Changing a nanobody against a bacterial toxin

The target is a bacterial toxin with this sequence: MSRADFTVVLSELAALDLADILQYTLEQWGERQMNLYAAKLNRGVRQLAANPQLGKPREDWFPGCRCFPVEHHLALYAVVEHEVRIARFFHERVDVPRHLP

The starting nanobody, numbered sequentially like the target, was: DVQLVESGGGLVQPGGSLRLSCAASGRPLRLYAVGWFRQAPGKAREFVVAIDRNGNTKDAVSLEGRFTISRDNAKNTVYLQINSLRPEDTAVYYCASLVLGFVDRVGNERRYHYWGQGTLVTVSS

A model of the two together, with the target as the first chain:
Amino acid sequence: MSRADFTVVLSELAALDLADILQYTLEQWGERQMNLYAAKLNRGVRQLAANPQLGKPREDWFPGCRCFPVEHHLALYAVVEHEVRIARFFHERVDVPRHLP
Amino acid sequence: DVQLVESGGGLVQPGGSLRLSCAASGRPLRLYAVGWFRQAPGKAREFVVAIDRNGNTKDAVSLEGRFTISRDNAKNTVYLQINSLRPEDTAVYYCASLVLGFVDRVGNERRYHYWGQGTLVTVSS
Repeated sequence: MSRADFTVVLSELAALDLADILQYTLEQWGERQMNLYAAKLNRGVRQLAANPQLGKPREDWFPGCRCFPVEHHLALYAVVEHEVRIARFFHERVDVPRHLP
Repeated sequence: DVQLVESGGGLVQPGGSLRLSCAASGRPLRLYAVGWFRQAPGKAREFVVAIDRNGNTKDAVSLEGRFTISRDNAKNTVYLQINSLRPEDTAVYYCASLVLGFVDRVGNERRYHYWGQGTLVTVSS
């Protein structure tokens, strides 16, 4: 019997963040490296789907915010009902408050 | 960002074949998994088939392997080959892209952010 994971939903901005990350990786290191990094990001997202409480609370960034490091990036998300709603993917060195509305 | 345009729809007879194209612009399509969905009149949109960045595919079991997806990253295009067409295949066919995707979860349309406008396939007896 398999347990239903949380549904992961990306915001429009999160989808753009990911596309930027992968396109940059493709341009700098080629398709193989881009695919390897995408797989690592997918695994991190899958971990959140299975256990949404893995991220640390960051209510100071926005209400309900949690952050979860995946490789060299941070996933910013909130858990609403049975969904993990990913708002953004920022590079780990980004000053997050300066890039939030 | 990525923009998708479907083409190749039209009127076909039962038993015929048709190839649909999904041309991407704005970003390299190799960044994405791509899925095909369809919506028959008065029905919910349903998953048809998807292909991930590595070429792995997953199709809807009910379609009995009649739908084959392929990708040509050099042409920034994904194709859907439809064989042994039946009247119940009449629908608007949409392609969609998914940045984070693995083949075992590509059937959930909520994961796709960028959608084409669709191309109509009509199978008339």

All structures and outcomes here come from computed predictions, not from measurements of binding.

The first variant changed the binder's N to Q at position 54 in CDR2 and G to A at position 101 in CDR3. The calculation had no real preference, so the starting design remained the incumbent, the best so far. Q54 lost the hydrogen bond to the target's N35, but the binder's R53 supplied one, and A101 added a backbone hydrogen bond to the target's N42. The gains may have offset the loss.

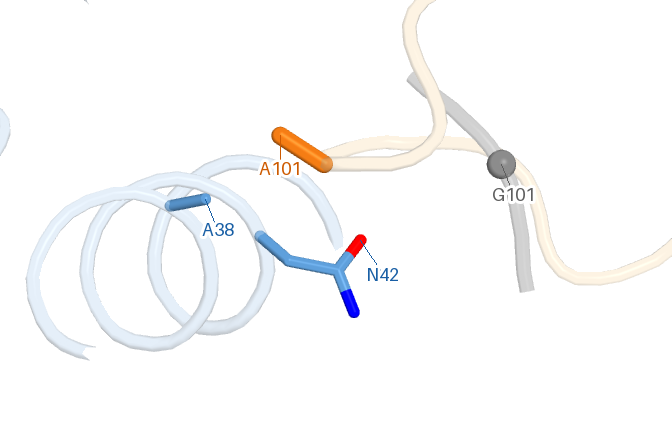
G to A at position 101 near target A38 and N42, with the old binder laid onto the new pose (old side chain gray, new orange, target residues blue). Throughout, dashed lines are the polar contacts of just the one model drawn; only those that persist from model to model count as bonds in the text.

Next came P to L at position 28 and R to K at position 30, both in CDR1. The pair was disfavored by the calculation. Proline had rested against the target's Q23 and L26, whereas leucine only grazed L26. K30 kept the salt bridge to target E31 but moved off L26. Losing the rigid proline's fit was a plausible cause, though neither change was tested alone.

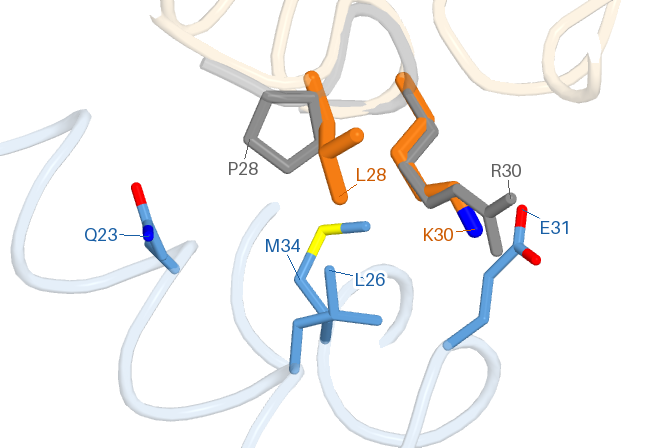
P to L at position 28 and R to K at position 30, with target Q23, L26, E31 and M34.

R to T at position 27 in CDR1, with F to S at position 102 in CDR3, was computed to be strongly unfavorable. R27 had packed against target A19, formed a salt bridge with D20 and hydrogen-bonded to Q23; the short, uncharged threonine held none of these. S102 kept little of phenylalanine's contact with target N42 and R46. Either loss could have mattered.

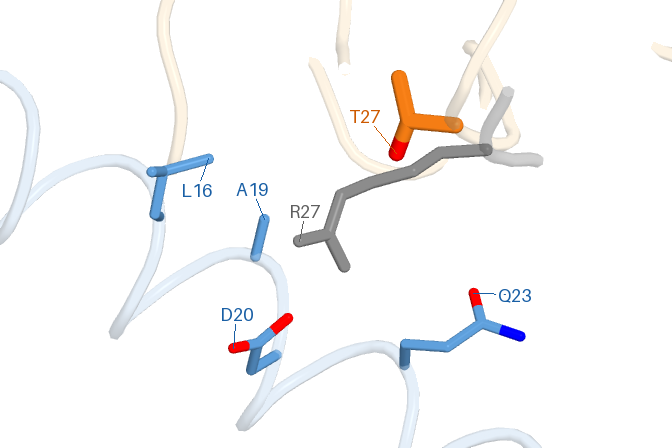
R to T at position 27, with target A19, D20 and Q23.

Changing G to L at position 101 and R to Q at position 110, both in CDR3, was predicted to be harmless but no improvement. Leucine, like glycine, only brushed target N42. Glutamine gave up the salt bridge to target E83, suggesting that this charge pair contributed little.

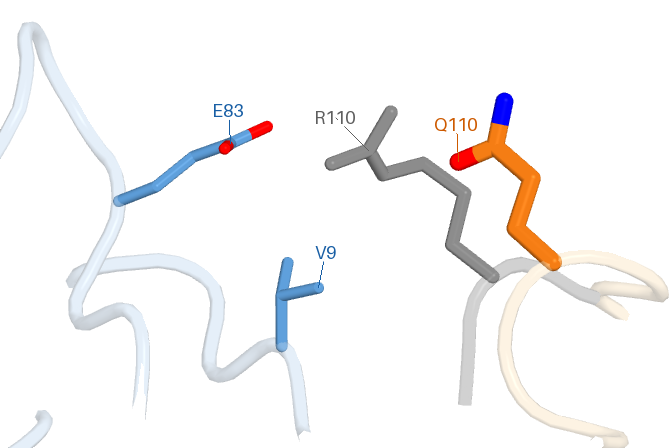
R to Q at position 110, with target V9 and E83.

R to Y at position 27, on its own, was far inferior by the score. No reliable binding arrangement emerged. Tyrosine could not offer a positive charge to the target's D20, which likely explained the failure.

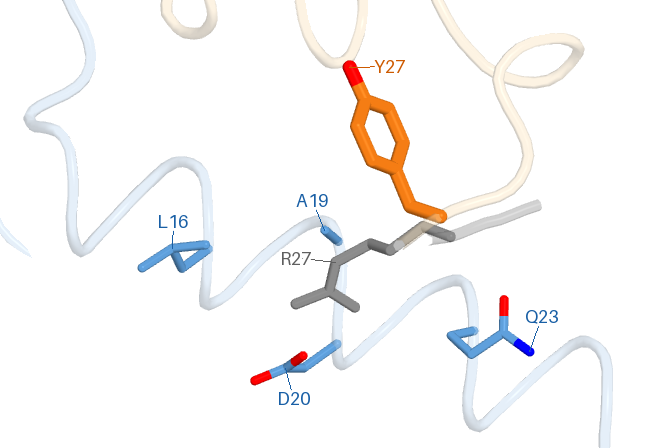
R to Y at position 27, with target A19, D20 and Q23.

V to L at position 99 in CDR3 was computed to be about neutral. The longer side chain kept valine's contacts with target L18 and A19 and reached A15, while the binder's L31 gained target L26 and M34. The extra packing brought no clear benefit, and valine stayed.

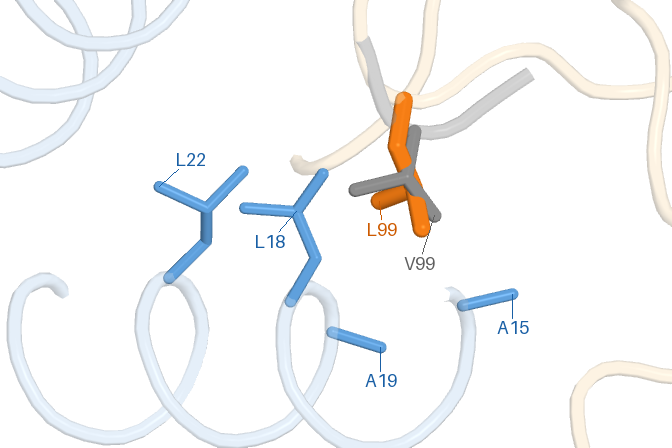
V to L at position 99, with target A15, L18, A19 and L22.

Another variant changed G to W at position 101 and Y to M at position 114, both in CDR3. The calculation favored it, and it became the incumbent. W101 hydrogen-bonded to target N42 through its backbone, while M114 abandoned tyrosine's faint contacts with target E12, A15 and L16. The binder's L31, Y32 and L100 gained packing on target L26, A19 and L10, respectively, although P28 and L100 each lost a contact. The interface may have settled into a better fit, but neither change could be credited alone.

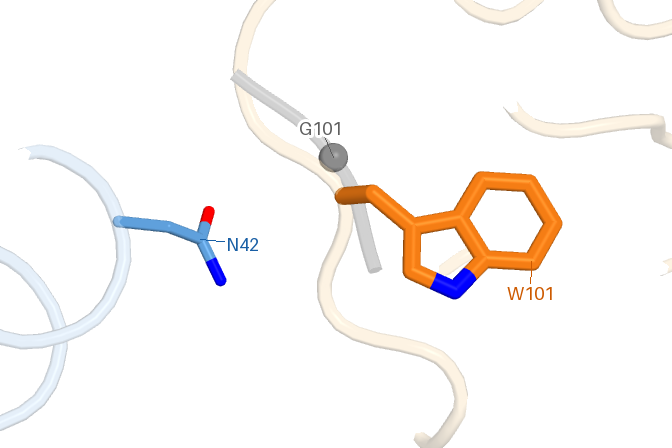
G to W at position 101, with target N42.

R to I at position 27, together with D to H at position 104 in CDR3, was predicted to be very harmful. The complex could not be modelled with confidence. Both original residues had formed salt bridges, R27 with target D20 and D104 with target R46, so the variant probably suffered from removing complementary charge.

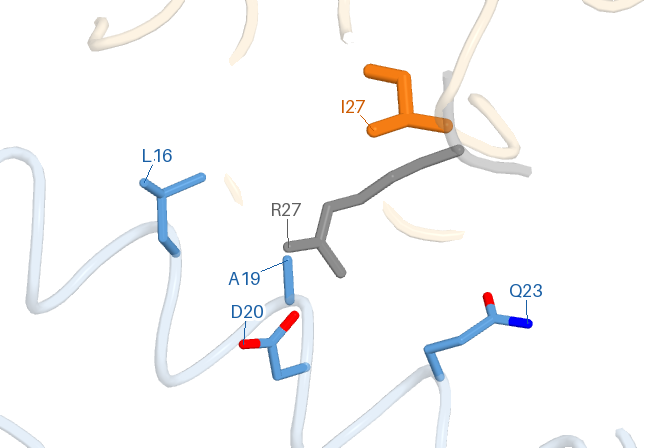
R to I at position 27, with target A19, D20 and Q23.

V to L at position 99 was then tried on the incumbent carrying W101 and M114. It was superior by the score and was carried forward. Here valine had packed only against target L18, while leucine covered L10, A15, L18 and A19. The binder's R111 also gained a hydrogen bond to the backbone of target V8. Leucine apparently filled this hydrophobic patch better, with a benefit that depended on the surrounding sequence.

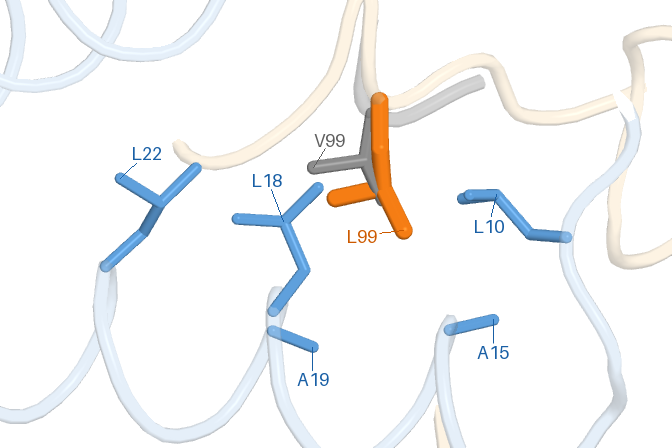
V to L at position 99, with target L10, A15, L18 and A19.

Combining R to K at position 27 with L to F at position 99 was strongly disfavored by the calculation. With no dependable model of the complex, the contacts offered no explanation. Lysine preserved the positive charge, so the rigid phenylalanine ring, replacing leucine against target L10, A15, L18 and A19, was the likelier suspect.

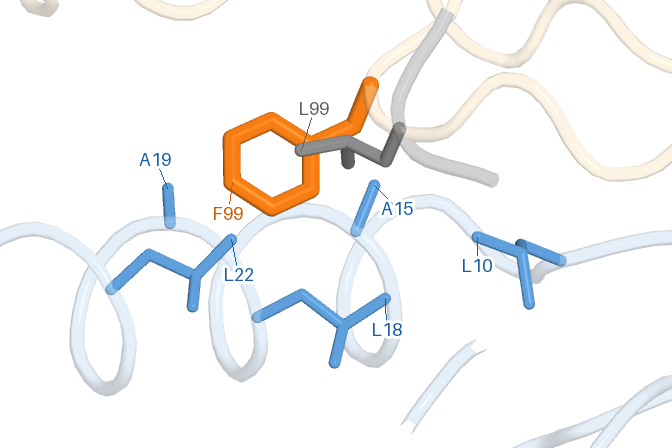
L to F at position 99, with target L10, A15, L18 and A19.

Y to G at position 32 in CDR1 and R to L at position 111 in CDR3 were together computed to be unfavorable. Glycine lost tyrosine's light touch on target A19, and leucine's side chain could not donate the hydrogen bond to the backbone of target V8. The binder's D1, R27 and P28 also lost contacts, perhaps because a more flexible CDR1 sat less securely.

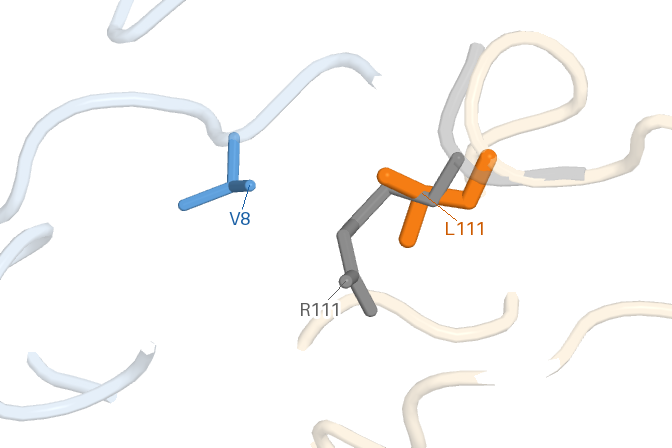
R to L at position 111, with target V8.

R to S at position 30 was predicted to be harmless, leaving the incumbent in place. Serine kept neither the packing on target L26 nor the salt bridge to E31, so both seemed dispensable. This made the proline change the likelier problem in the earlier variant at positions 28 and 30.

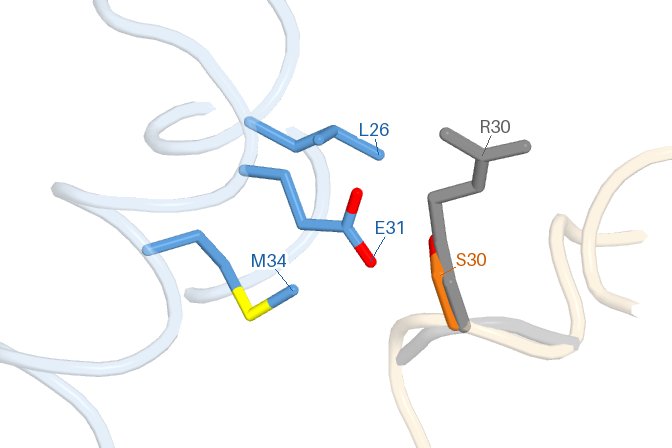
R to S at position 30, with target L26, E31 and M34.

The next variant changed L to F at position 31 in CDR1 and L to Y at position 99. It was far inferior by the score. F31 kept leucine's contacts with target L22, Q23, L26 and M34. Y99 kept its own, adding target L22 and a hydrogen bond to the backbone of A15. However, the binder's R27 lost its hydrogen bond to target Q23, and P28 and R30 left L26. One or both rings may have crowded CDR1 out of position.

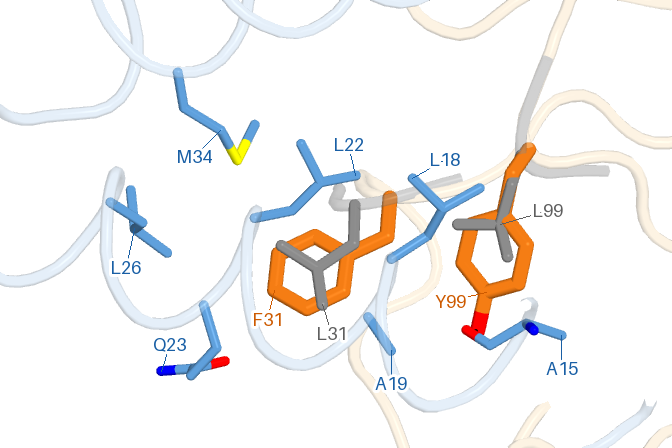
L to F at position 31 and L to Y at position 99, with target A15, L18, L22, Q23 and L26.

With R to I at position 30 and R to Y at position 110, the calculation was indifferent, and neither change was kept. Isoleucine packed against target L26, E31 and M34 without a salt bridge. Tyrosine lost the bridge to target E83 but also removed a positive charge near target R85, which may explain why that arginine was easy to replace.

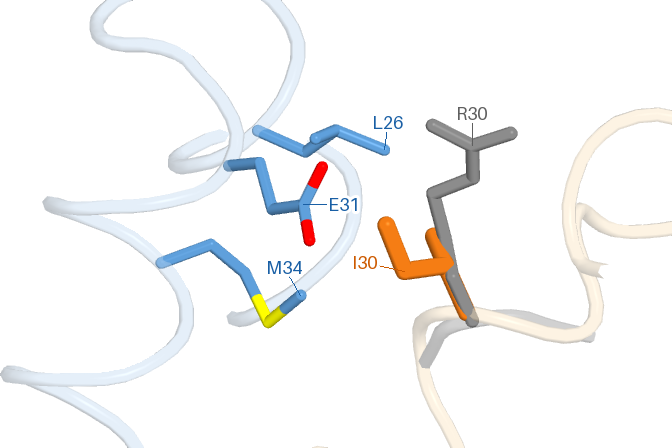
R to I at position 30, with target L26, E31 and M34.

R to E at position 53 in CDR2 was predicted to be very harmful. Arginine had lain against target A38, while glutamate only skimmed N35. The binder's L31 also lost target L26, and D104 lost its salt bridge to target R46. The shorter, oppositely charged side chain seemed to unsettle the other loops too.

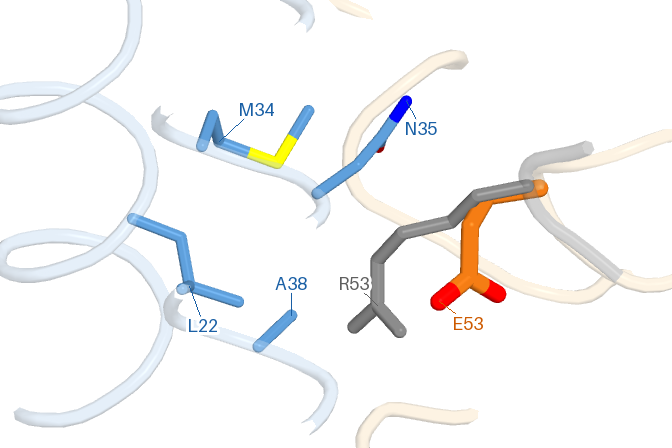
R to E at position 53, with target M34, N35 and A38.

L to R at position 100 in CDR3, paired with R to G at position 110, was computed to be highly unfavorable. No convincing complex was predicted. L100 had nestled among target L10, L18, N42 and V45, a mostly nonpolar site poorly suited to a charge. Earlier replacements at 110 had been tolerated, pointing to R100, although glycine could also have loosened the loop.

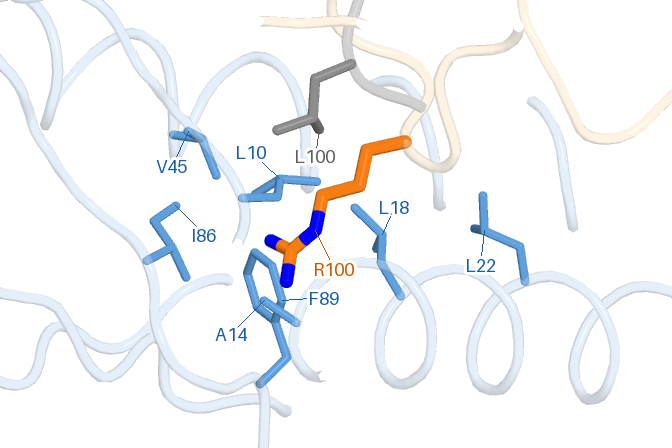
L to R at position 100, laid onto the earlier design's pose, with target L10, L18, L22 and V45.

R to K at position 27, by itself, was predicted to be harmless, though not helpful enough to keep. Lysine retained the salt bridge to target D20 without arginine's contacts to A19 and Q23. Charge therefore appeared to be the key property here, and F99 the probable cause of the earlier paired failure.

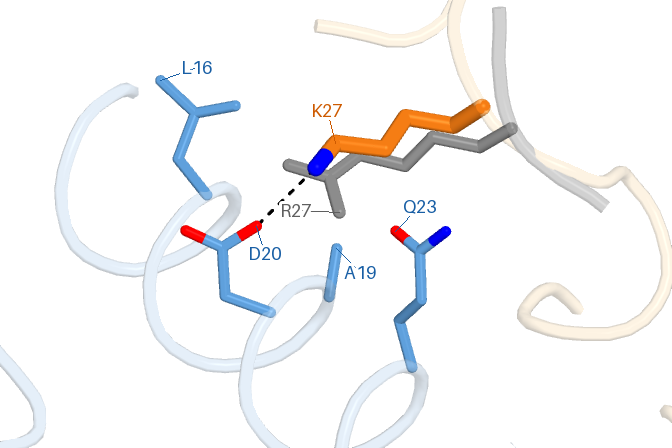
R to K at position 27, with target A19, D20 and Q23.

The best design carried V to L at position 99, G to W at position 101 and Y to M at position 114. It was far superior to the start by the score, with a confidently predicted interface.

Its sequence was: DVQLVESGGGLVQPGGSLRLSCAASGRPLRLYAVGWFRQAPGKAREFVVAIDRNGNTKDAVSLEGRFTISRDNAKNTVYLQINSLRPEDTAVYYCASLLLWFVDRVGNERRYHMWGQGTLVTVSS

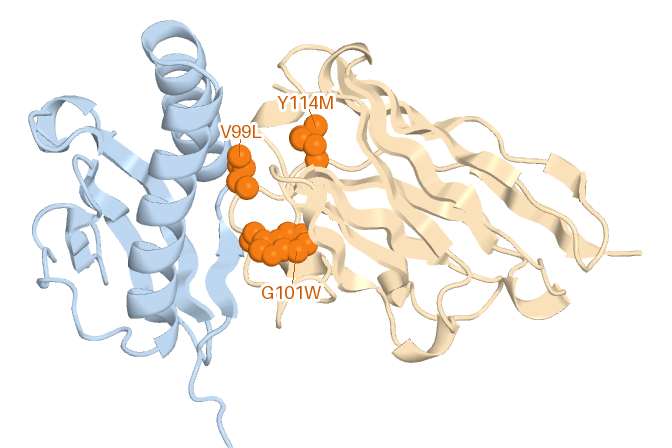
The final complex, with the target pale blue, the binder pale orange and side chains that differ from the start as orange spheres.

The predictions favored a positive side chain, R or K, at binder position 27 facing target D20. They also favored leucines at 99 and 100 against the hydrophobic surface around target L10, A15, L18 and V45, with W101 and M114 retained as a pair. At 53, beside target A38, arginine was strongly preferred to glutamate. The binder's P28, L31, Y32, F102, D104 and R111 seemed worth keeping, though each was changed only alongside another residue. Its salt bridges from positions 30 and 110 appeared optional. The calculations argued against uncharged residues at 27 and, less directly, against aromatic rings at 99 or a charge at 100.